Minibinder designs against an AhpC/TSA domain protein

This site poses a problem of mixed chemistry: acidic and polar side chains lie among small nonpolar patches and aromatic rings, many on loops. A binder has to cover the greasy parts without stranding polar groups. The target is an alkyl hydroperoxide reductase subunit C/thiol specific antioxidant domain-containing protein from an Acidobacteriota bacterium, and the binder has 65 residues. All structures and binding effects here are computed and would need experiments to confirm them.

Target sequence: MFLRRWKLSGAAVLFLLVSCGRTSSDSIADFLKNKQAAVFVFLAPDCPLSQNYTRTLNELRTQFQPQRVEFYAVFAADAAVDDFVSHYKITFPVVLDRDFKLADFFGATKTPEVFAVDSNGRGIYKGAIDNWAPELGQHRTVITEHYLLDALNSLVQHEAVRTKQTNAVGCLIERARR

Starting binder: EEEYDITEFFREYAEDMRFQYRVYRRRGGLRAFRRMIERQLRSFRSPRARRAVRRFFRRFLREER

Folding the sequences together gives this model.
């Protein structure tokens, strides 16, 4: 019975909900236009794993682009983003998440972390790209789990995704303003 | 079973770090680069890993200066 005790809390919650409670799919609807699916990839220019995964992400995008699967490189605002994109040759669209609205929408906490959604904005996979790095600063010699690849293969073959979620390994997304 | 050698990881990372050093130094000097290092260190969980990372960065900065 907390309803009457928290009237002031309700007003504060309403104020916050006005900015992000429009509809959960409205914030990503434009990204899905004419797409069967989209993969939102959270990256940071100074993150070792983000740097190491750029080739893999380009290759996956190339593999699935003919089937109308788009990739979006999502960065917090950072002066190094343009240099990162140029140096690591990112081949897919860049999105600056200046207010962390996409990070909040998906619940992203790390880089690299991926969120794949279908044409209706329904989540089909979230987590790590693969099992190459069991933790930051270490990697396997052989990749044995290809989480994102398997999810996208199942999607384009109209099959159920068997593994819908894994825990991402990487650098923390920091929200501190400068 | 045990973890991979973090020193080998940073040997492979040294080229990427040279690029990032140039980028951050150009945009905000050595202070900006040091802030970037401290941000990376916060993502490493183990104190042993953090010490190894700090040793790597100290060596890197000596060689780049």

Each design is made from and compared with the reference, the best so far, initially the starting binder. Swaps always refer to the binder.

Design 1. S43Q is predicted to be harmless. Like serine, glutamine at this helix 2 position packs against target Cys171 and hydrogen-bonds to the backbone of target Leu172. The longer side chain has no new partner, and the reference stays.

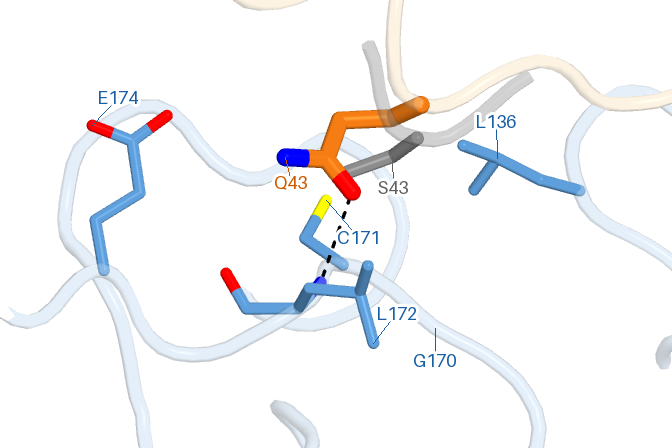
S43Q near target Cys171 and Leu172, with the old side chain gray, the new one orange and target residues blue. In every panel, a dashed line is a polar contact in that particular model; some don't hold up in repeat predictions, and the text doesn't count them.

Design 2. F19V with Q40S is strongly disfavored by the calculation. In the reference, Phe19 on helix 1 rests on target Asp83 and His87, while Gln40 on helix 2 touches target Asp46 and Pro48. Shorter side chains may leave gaps, but the variant cannot be placed reliably, and neither swap is isolated.

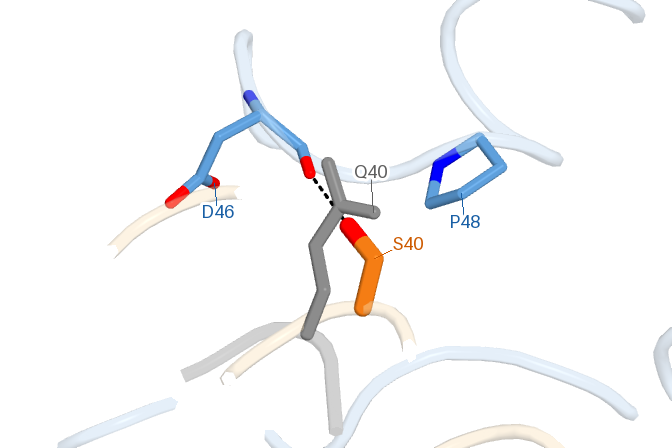
Q40S beside target Asp46 and Pro48.

Design 3. With I6F, F19M and F44E, the modelled interface deteriorates sharply. Binder Ile6 only grazed target Gly137, whereas the loop residue Phe44 lay against target Leu136. Putting a charge beside that leucine could be costly, as could losing the ring at 19. No dependable pose emerges to distinguish these ideas.

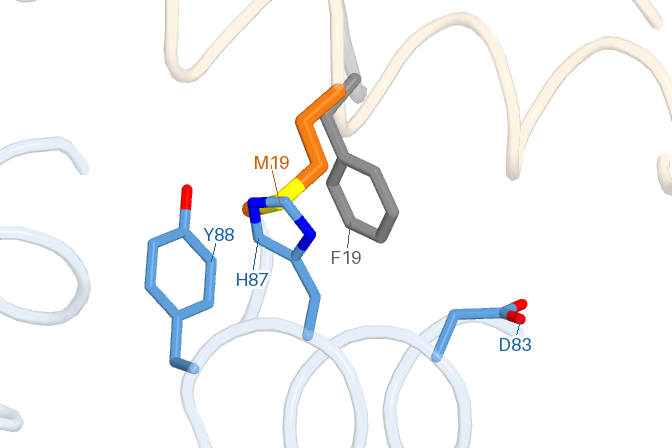
F19M, overlaid on the earlier pose, with target Asp83, His87 and Tyr88.

Design 4. R45H leaves predicted binding about the same. The loop arginine had no lasting partner, and histidine only brushes target Glu135, suggesting a peripheral position. Contacts gained elsewhere bring no clear advantage, so the swap is dropped.

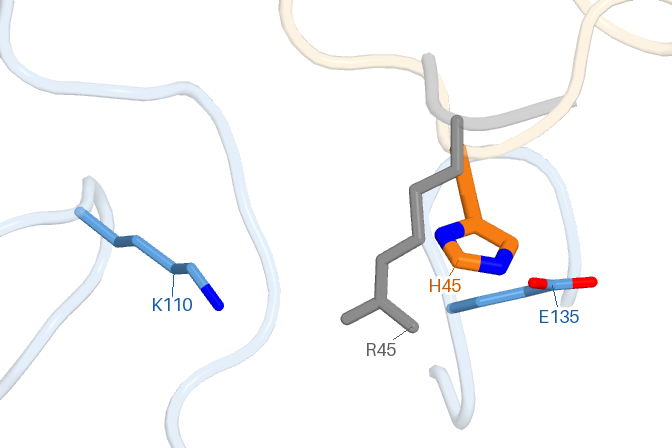
R45H with target Lys110 and Glu135.

Design 5. The combination of F9A, F19Y and Q20E is predicted to bind much more weakly, and its pose is uncertain. Alanine removes the ring that covered target Pro48 and Gly137, and tyrosine adds a hydroxyl at 19. Binder Gln20 hydrogen-bonded to the backbone of target Pro45, and glutamate lacks its amide donor. Any of these could contribute.

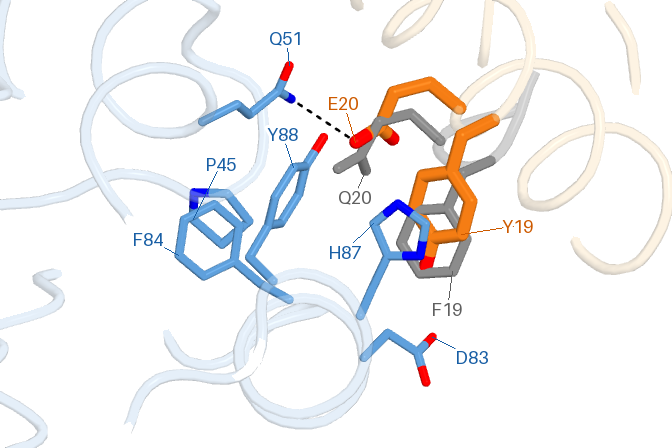
F19Y and Q20E with target Pro45, Gln51, His87 and Tyr88.

Design 6. The calculation is indifferent to Y4W. Either ring, on the binder's opening loop, packs against target Gln138, while binder Phe9 loses touch with target Pro48. The larger aromatic seems to offer little, and Tyr4 stays.

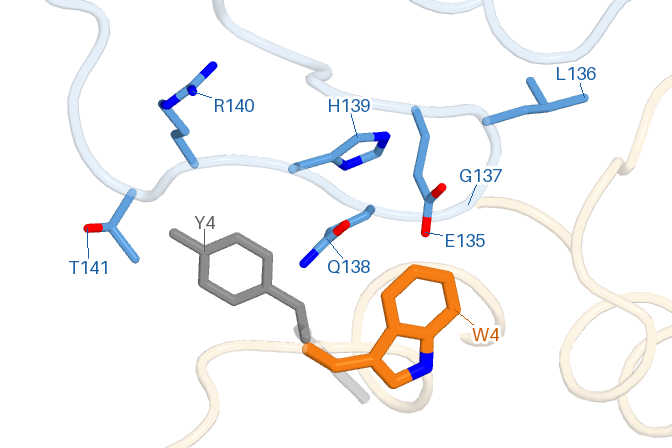
Y4W beside the target loop around Gln138.

Design 7. Together, F19L and R27M are predicted to be very harmful. Arg27 on helix 1 formed a salt bridge with target Asp83 and a hydrogen bond to the backbone of target Ala79, roles that methionine cannot fill. That is a plausible cost, but the ring at 19 is also gone and no trustworthy pose results.

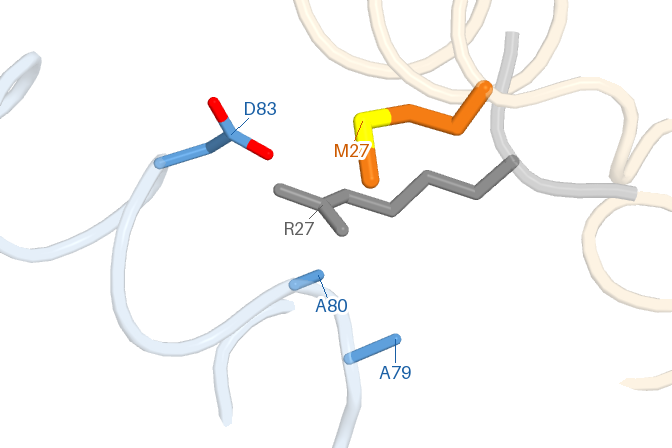
R27M, overlaid on the earlier pose, with target Ala79, Ala80 and Asp83.

Design 8. V23S is disfavored by the calculation. The valine, on helix 1, packed against target Ala80 and Asp83, and the serine variant has no reliable placement. This lone swap suggests that the spot needs more nonpolar bulk than serine supplies.

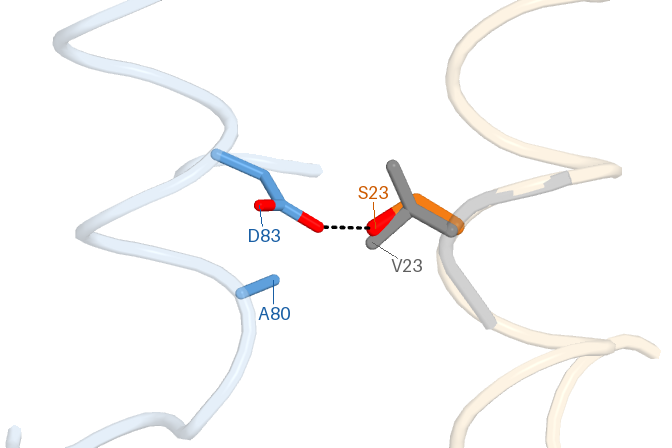
V23S facing target Ala80 and Asp83.

Design 9. Q40M is predicted to bind more tightly and becomes the reference. Methionine gives up glutamine's packing and backbone hydrogen bond with target Asp46 but stays against target Pro48. A flexible nonpolar chain probably suits the proline ring well enough to outweigh the lost bond.

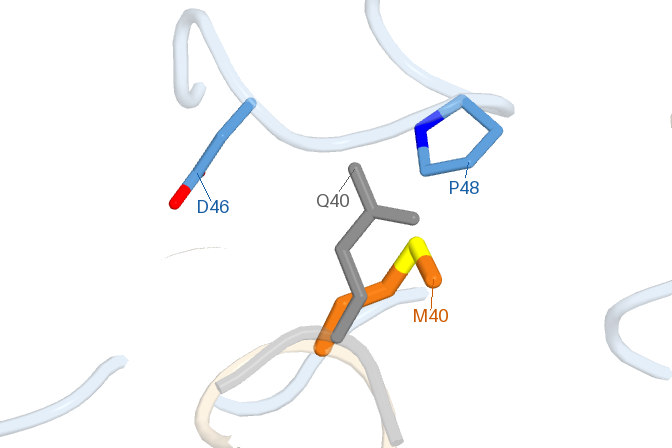
Q40M with target Asp46 and Pro48.

Design 10. The modelled interface deteriorates greatly with F19S and F44V, leaving no convincing pose. Binder Phe19 lay against target Asp83, His87 and Tyr88, and binder Phe44 against target Leu136. Both swaps remove rings and probably uncover those surfaces, though their shares of the loss are unknown.

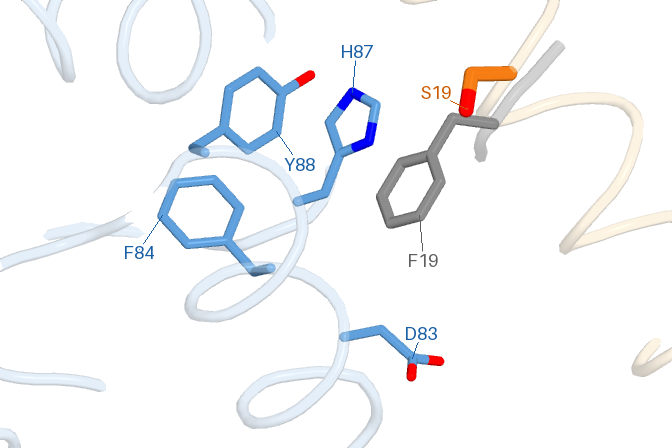
F19S with target Asp83, Phe84, His87 and Tyr88.

Design 11. D16H, F19H and Q20T, all on helix 1, are together predicted to be helpful, and all enter the reference. His16 keeps aspartate's hydrogen bond to target Tyr88 and adds packing on target Gln51. His19 leaves target Asp83 but still packs on target His87 and Tyr88, now hydrogen-bonding to His87. Thr20 trades the bond to the backbone of target Pro45 for one to Gln51, and touches target Asp46. Side chains that both pack and hydrogen-bond appear to suit this polar patch, though no single swap can take the credit.

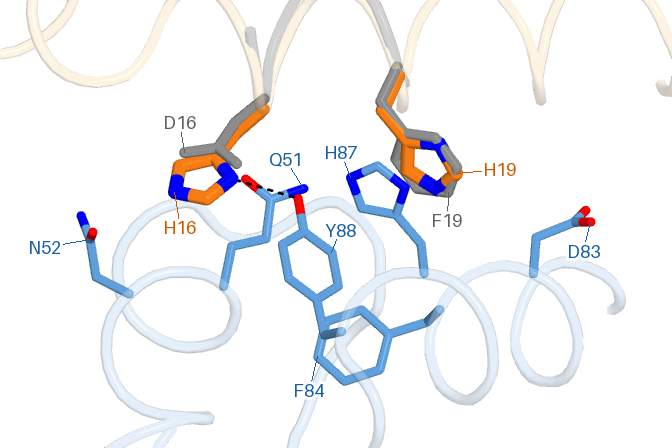
F19H and D16H with target Gln51, Asn52, His87 and Tyr88.

Design 12. The calculation favors E12Y with M36V, and both are carried forward. Glu12 on helix 1 hardly reached target His139, whereas tyrosine packs against target Trp132. On helix 2, valine keeps methionine's contact with target Asp46. The new aromatic packing is a plausible explanation, but the swaps are not tested apart.

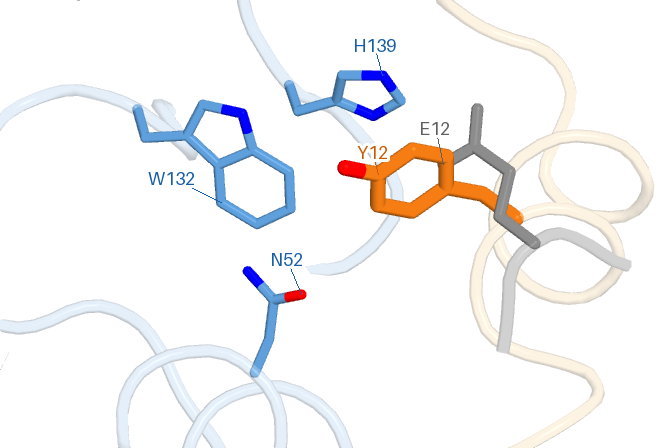
E12Y with target Asn52, Trp132 and His139.

Design 13. E3L is predicted to be harmless, with no clear gain. The loop glutamate just skimmed target Gln138. Leucine packs on target Pro134 and Arg140, but binder Tyr4 loses its contact with Gln138, so the effects may cancel. The reference stands.

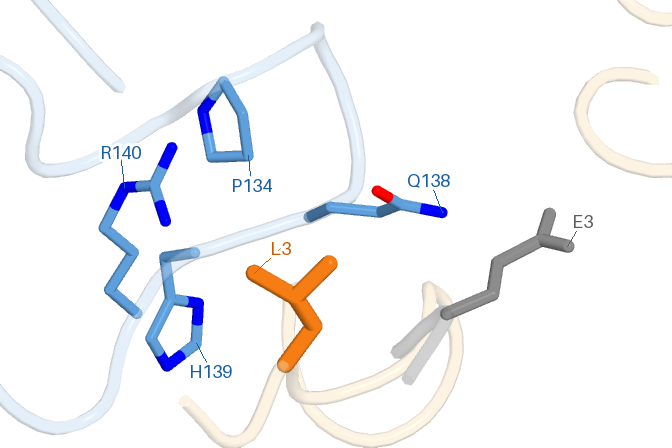
E3L with target Pro134, Gln138 and Arg140, the old binder overlaid on the new pose.

Design 14. With Y13L the modelled interface improves, giving a new reference. Tyr13 on helix 1 touched target Pro48, Asn52 and Trp132, while leucine keeps only Pro48. Meanwhile binder Tyr12 reaches Pro48, binder Phe9 packs on target His139, and binder Asp5 forms a backbone-to-backbone hydrogen bond with His139. The smaller side chain may let its neighbors settle closer.

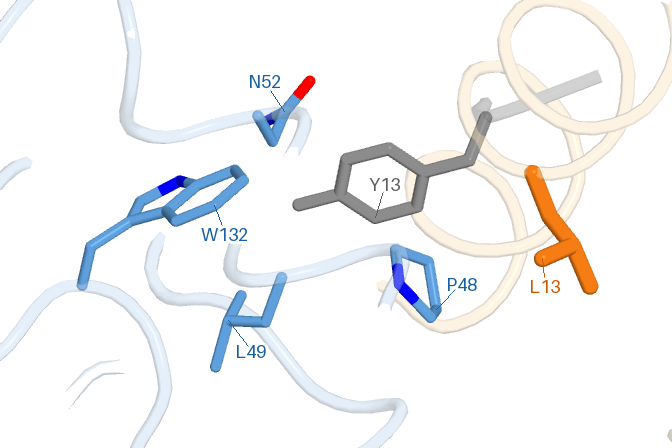
Y13L with target Pro48, Leu49, Asn52 and Trp132.

Design 15. R39Q is predicted to bind more weakly and is discarded. Glutamine at this helix 2 position still packs on target Glu174 but loses arginine's salt bridge to target Asp46. Binder Tyr24 also loses its hydrogen bond to target Asp78. A positive charge apparently matters between these acidic residues.

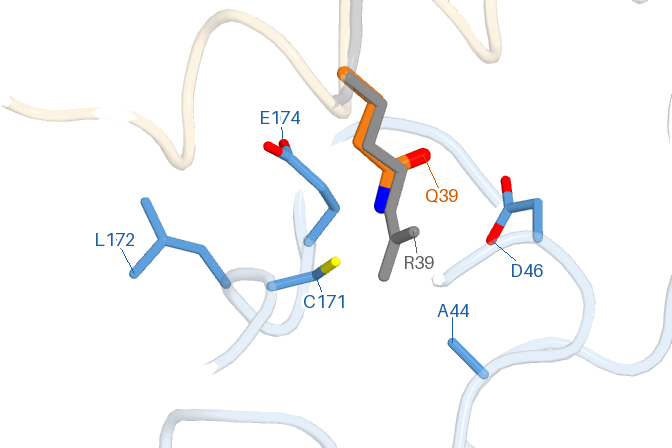
R39Q with target Asp46 and Glu174.

Design 16. I6V, A32G and S43Q are jointly predicted to be harmful. Valine loses isoleucine's faint contact with target Gly137, and position 32 has no steady partner before or after. Gln43 retains serine's contacts and adds target Leu136, while binder Tyr24 pulls away from target Asp46, Asp78 and Ala80. S43Q alone was neutral in an earlier background, and glycine might loosen helix 2, but the contacts leave the cause unsettled.

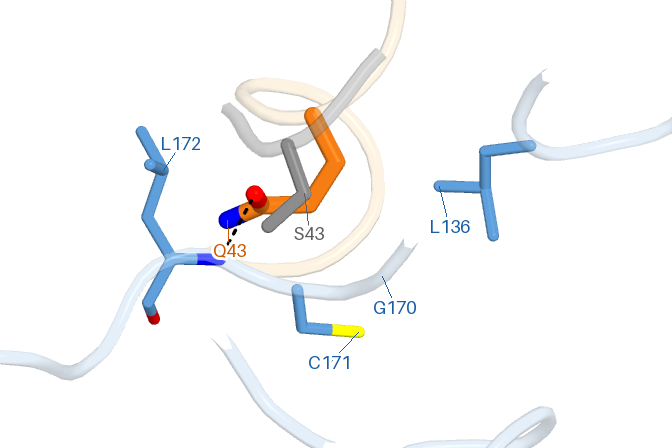
S43Q with target Leu136, Cys171 and Leu172.

Design 17. T20L is heavily disfavored by the calculation. Leucine still touches target Asp46 but cannot make threonine's hydrogen bond to target Gln51. Binder Tyr12 also loses its hold on target Pro48 and its hydrogen bond to target His139. Extra nonpolar bulk probably fits poorly in this polar spot and shifts helix 1.

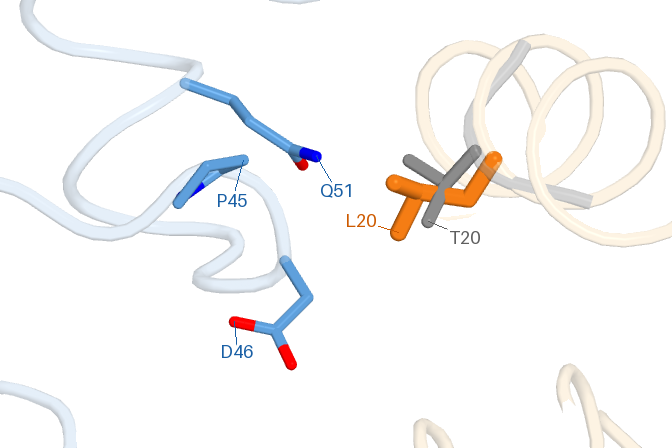
T20L with target Pro45, Asp46 and Gln51.

The best overall is design 14, carrying E12Y, Y13L, D16H, F19H, Q20T, M36V and Q40M. It has a confidently modelled interface and is predicted to bind far more tightly than the starting binder.

Final binder: EEEYDITEFFRYLAEHMRHTYRVYRRRGGLRAFRRVIERMLRSFRSPRARRAVRRFFRRFLREER

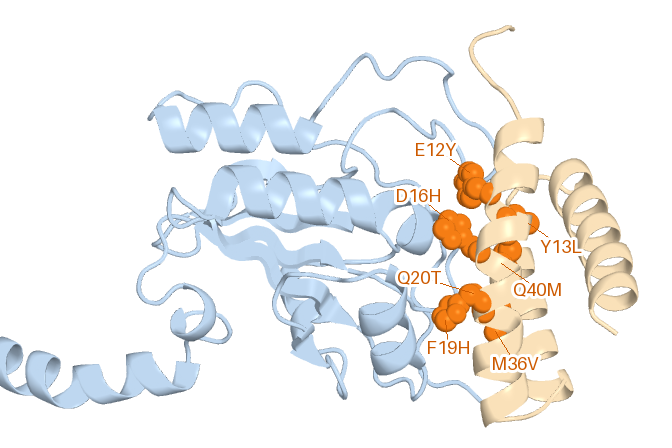
The final complex, with the target pale blue, the binder pale orange and side chains that differ from the start as orange spheres.

The predictions favor nonpolar cover for target Pro48 from binder Leu13 and Met40, with Tyr12 alongside reaching target Trp132 and His139. Toward target Gln51, Asn52, His87 and Tyr88, they favor side chains that pack and hydrogen-bond: histidines at binder positions 16 and 19, and a small polar threonine at 20. Binder Val23 supplies nonpolar contact with target Ala80. The target's acids are met by binder arginines, with Arg39 at Asp46, Arg26 and Arg27 at Asp83, and Arg42 at Glu174, though only Arg39 is tested alone.

The clearest swaps to avoid are leucine at 20, serine at 23 and loss of the charge at 39. Replacing binder Phe9, Arg27 or Phe44, or putting anything but phenylalanine or histidine at 19, fares badly in the calculation, but only combinations are tested. The lone swaps tried at binder positions 3, 4, 43 and 45 make little predicted difference.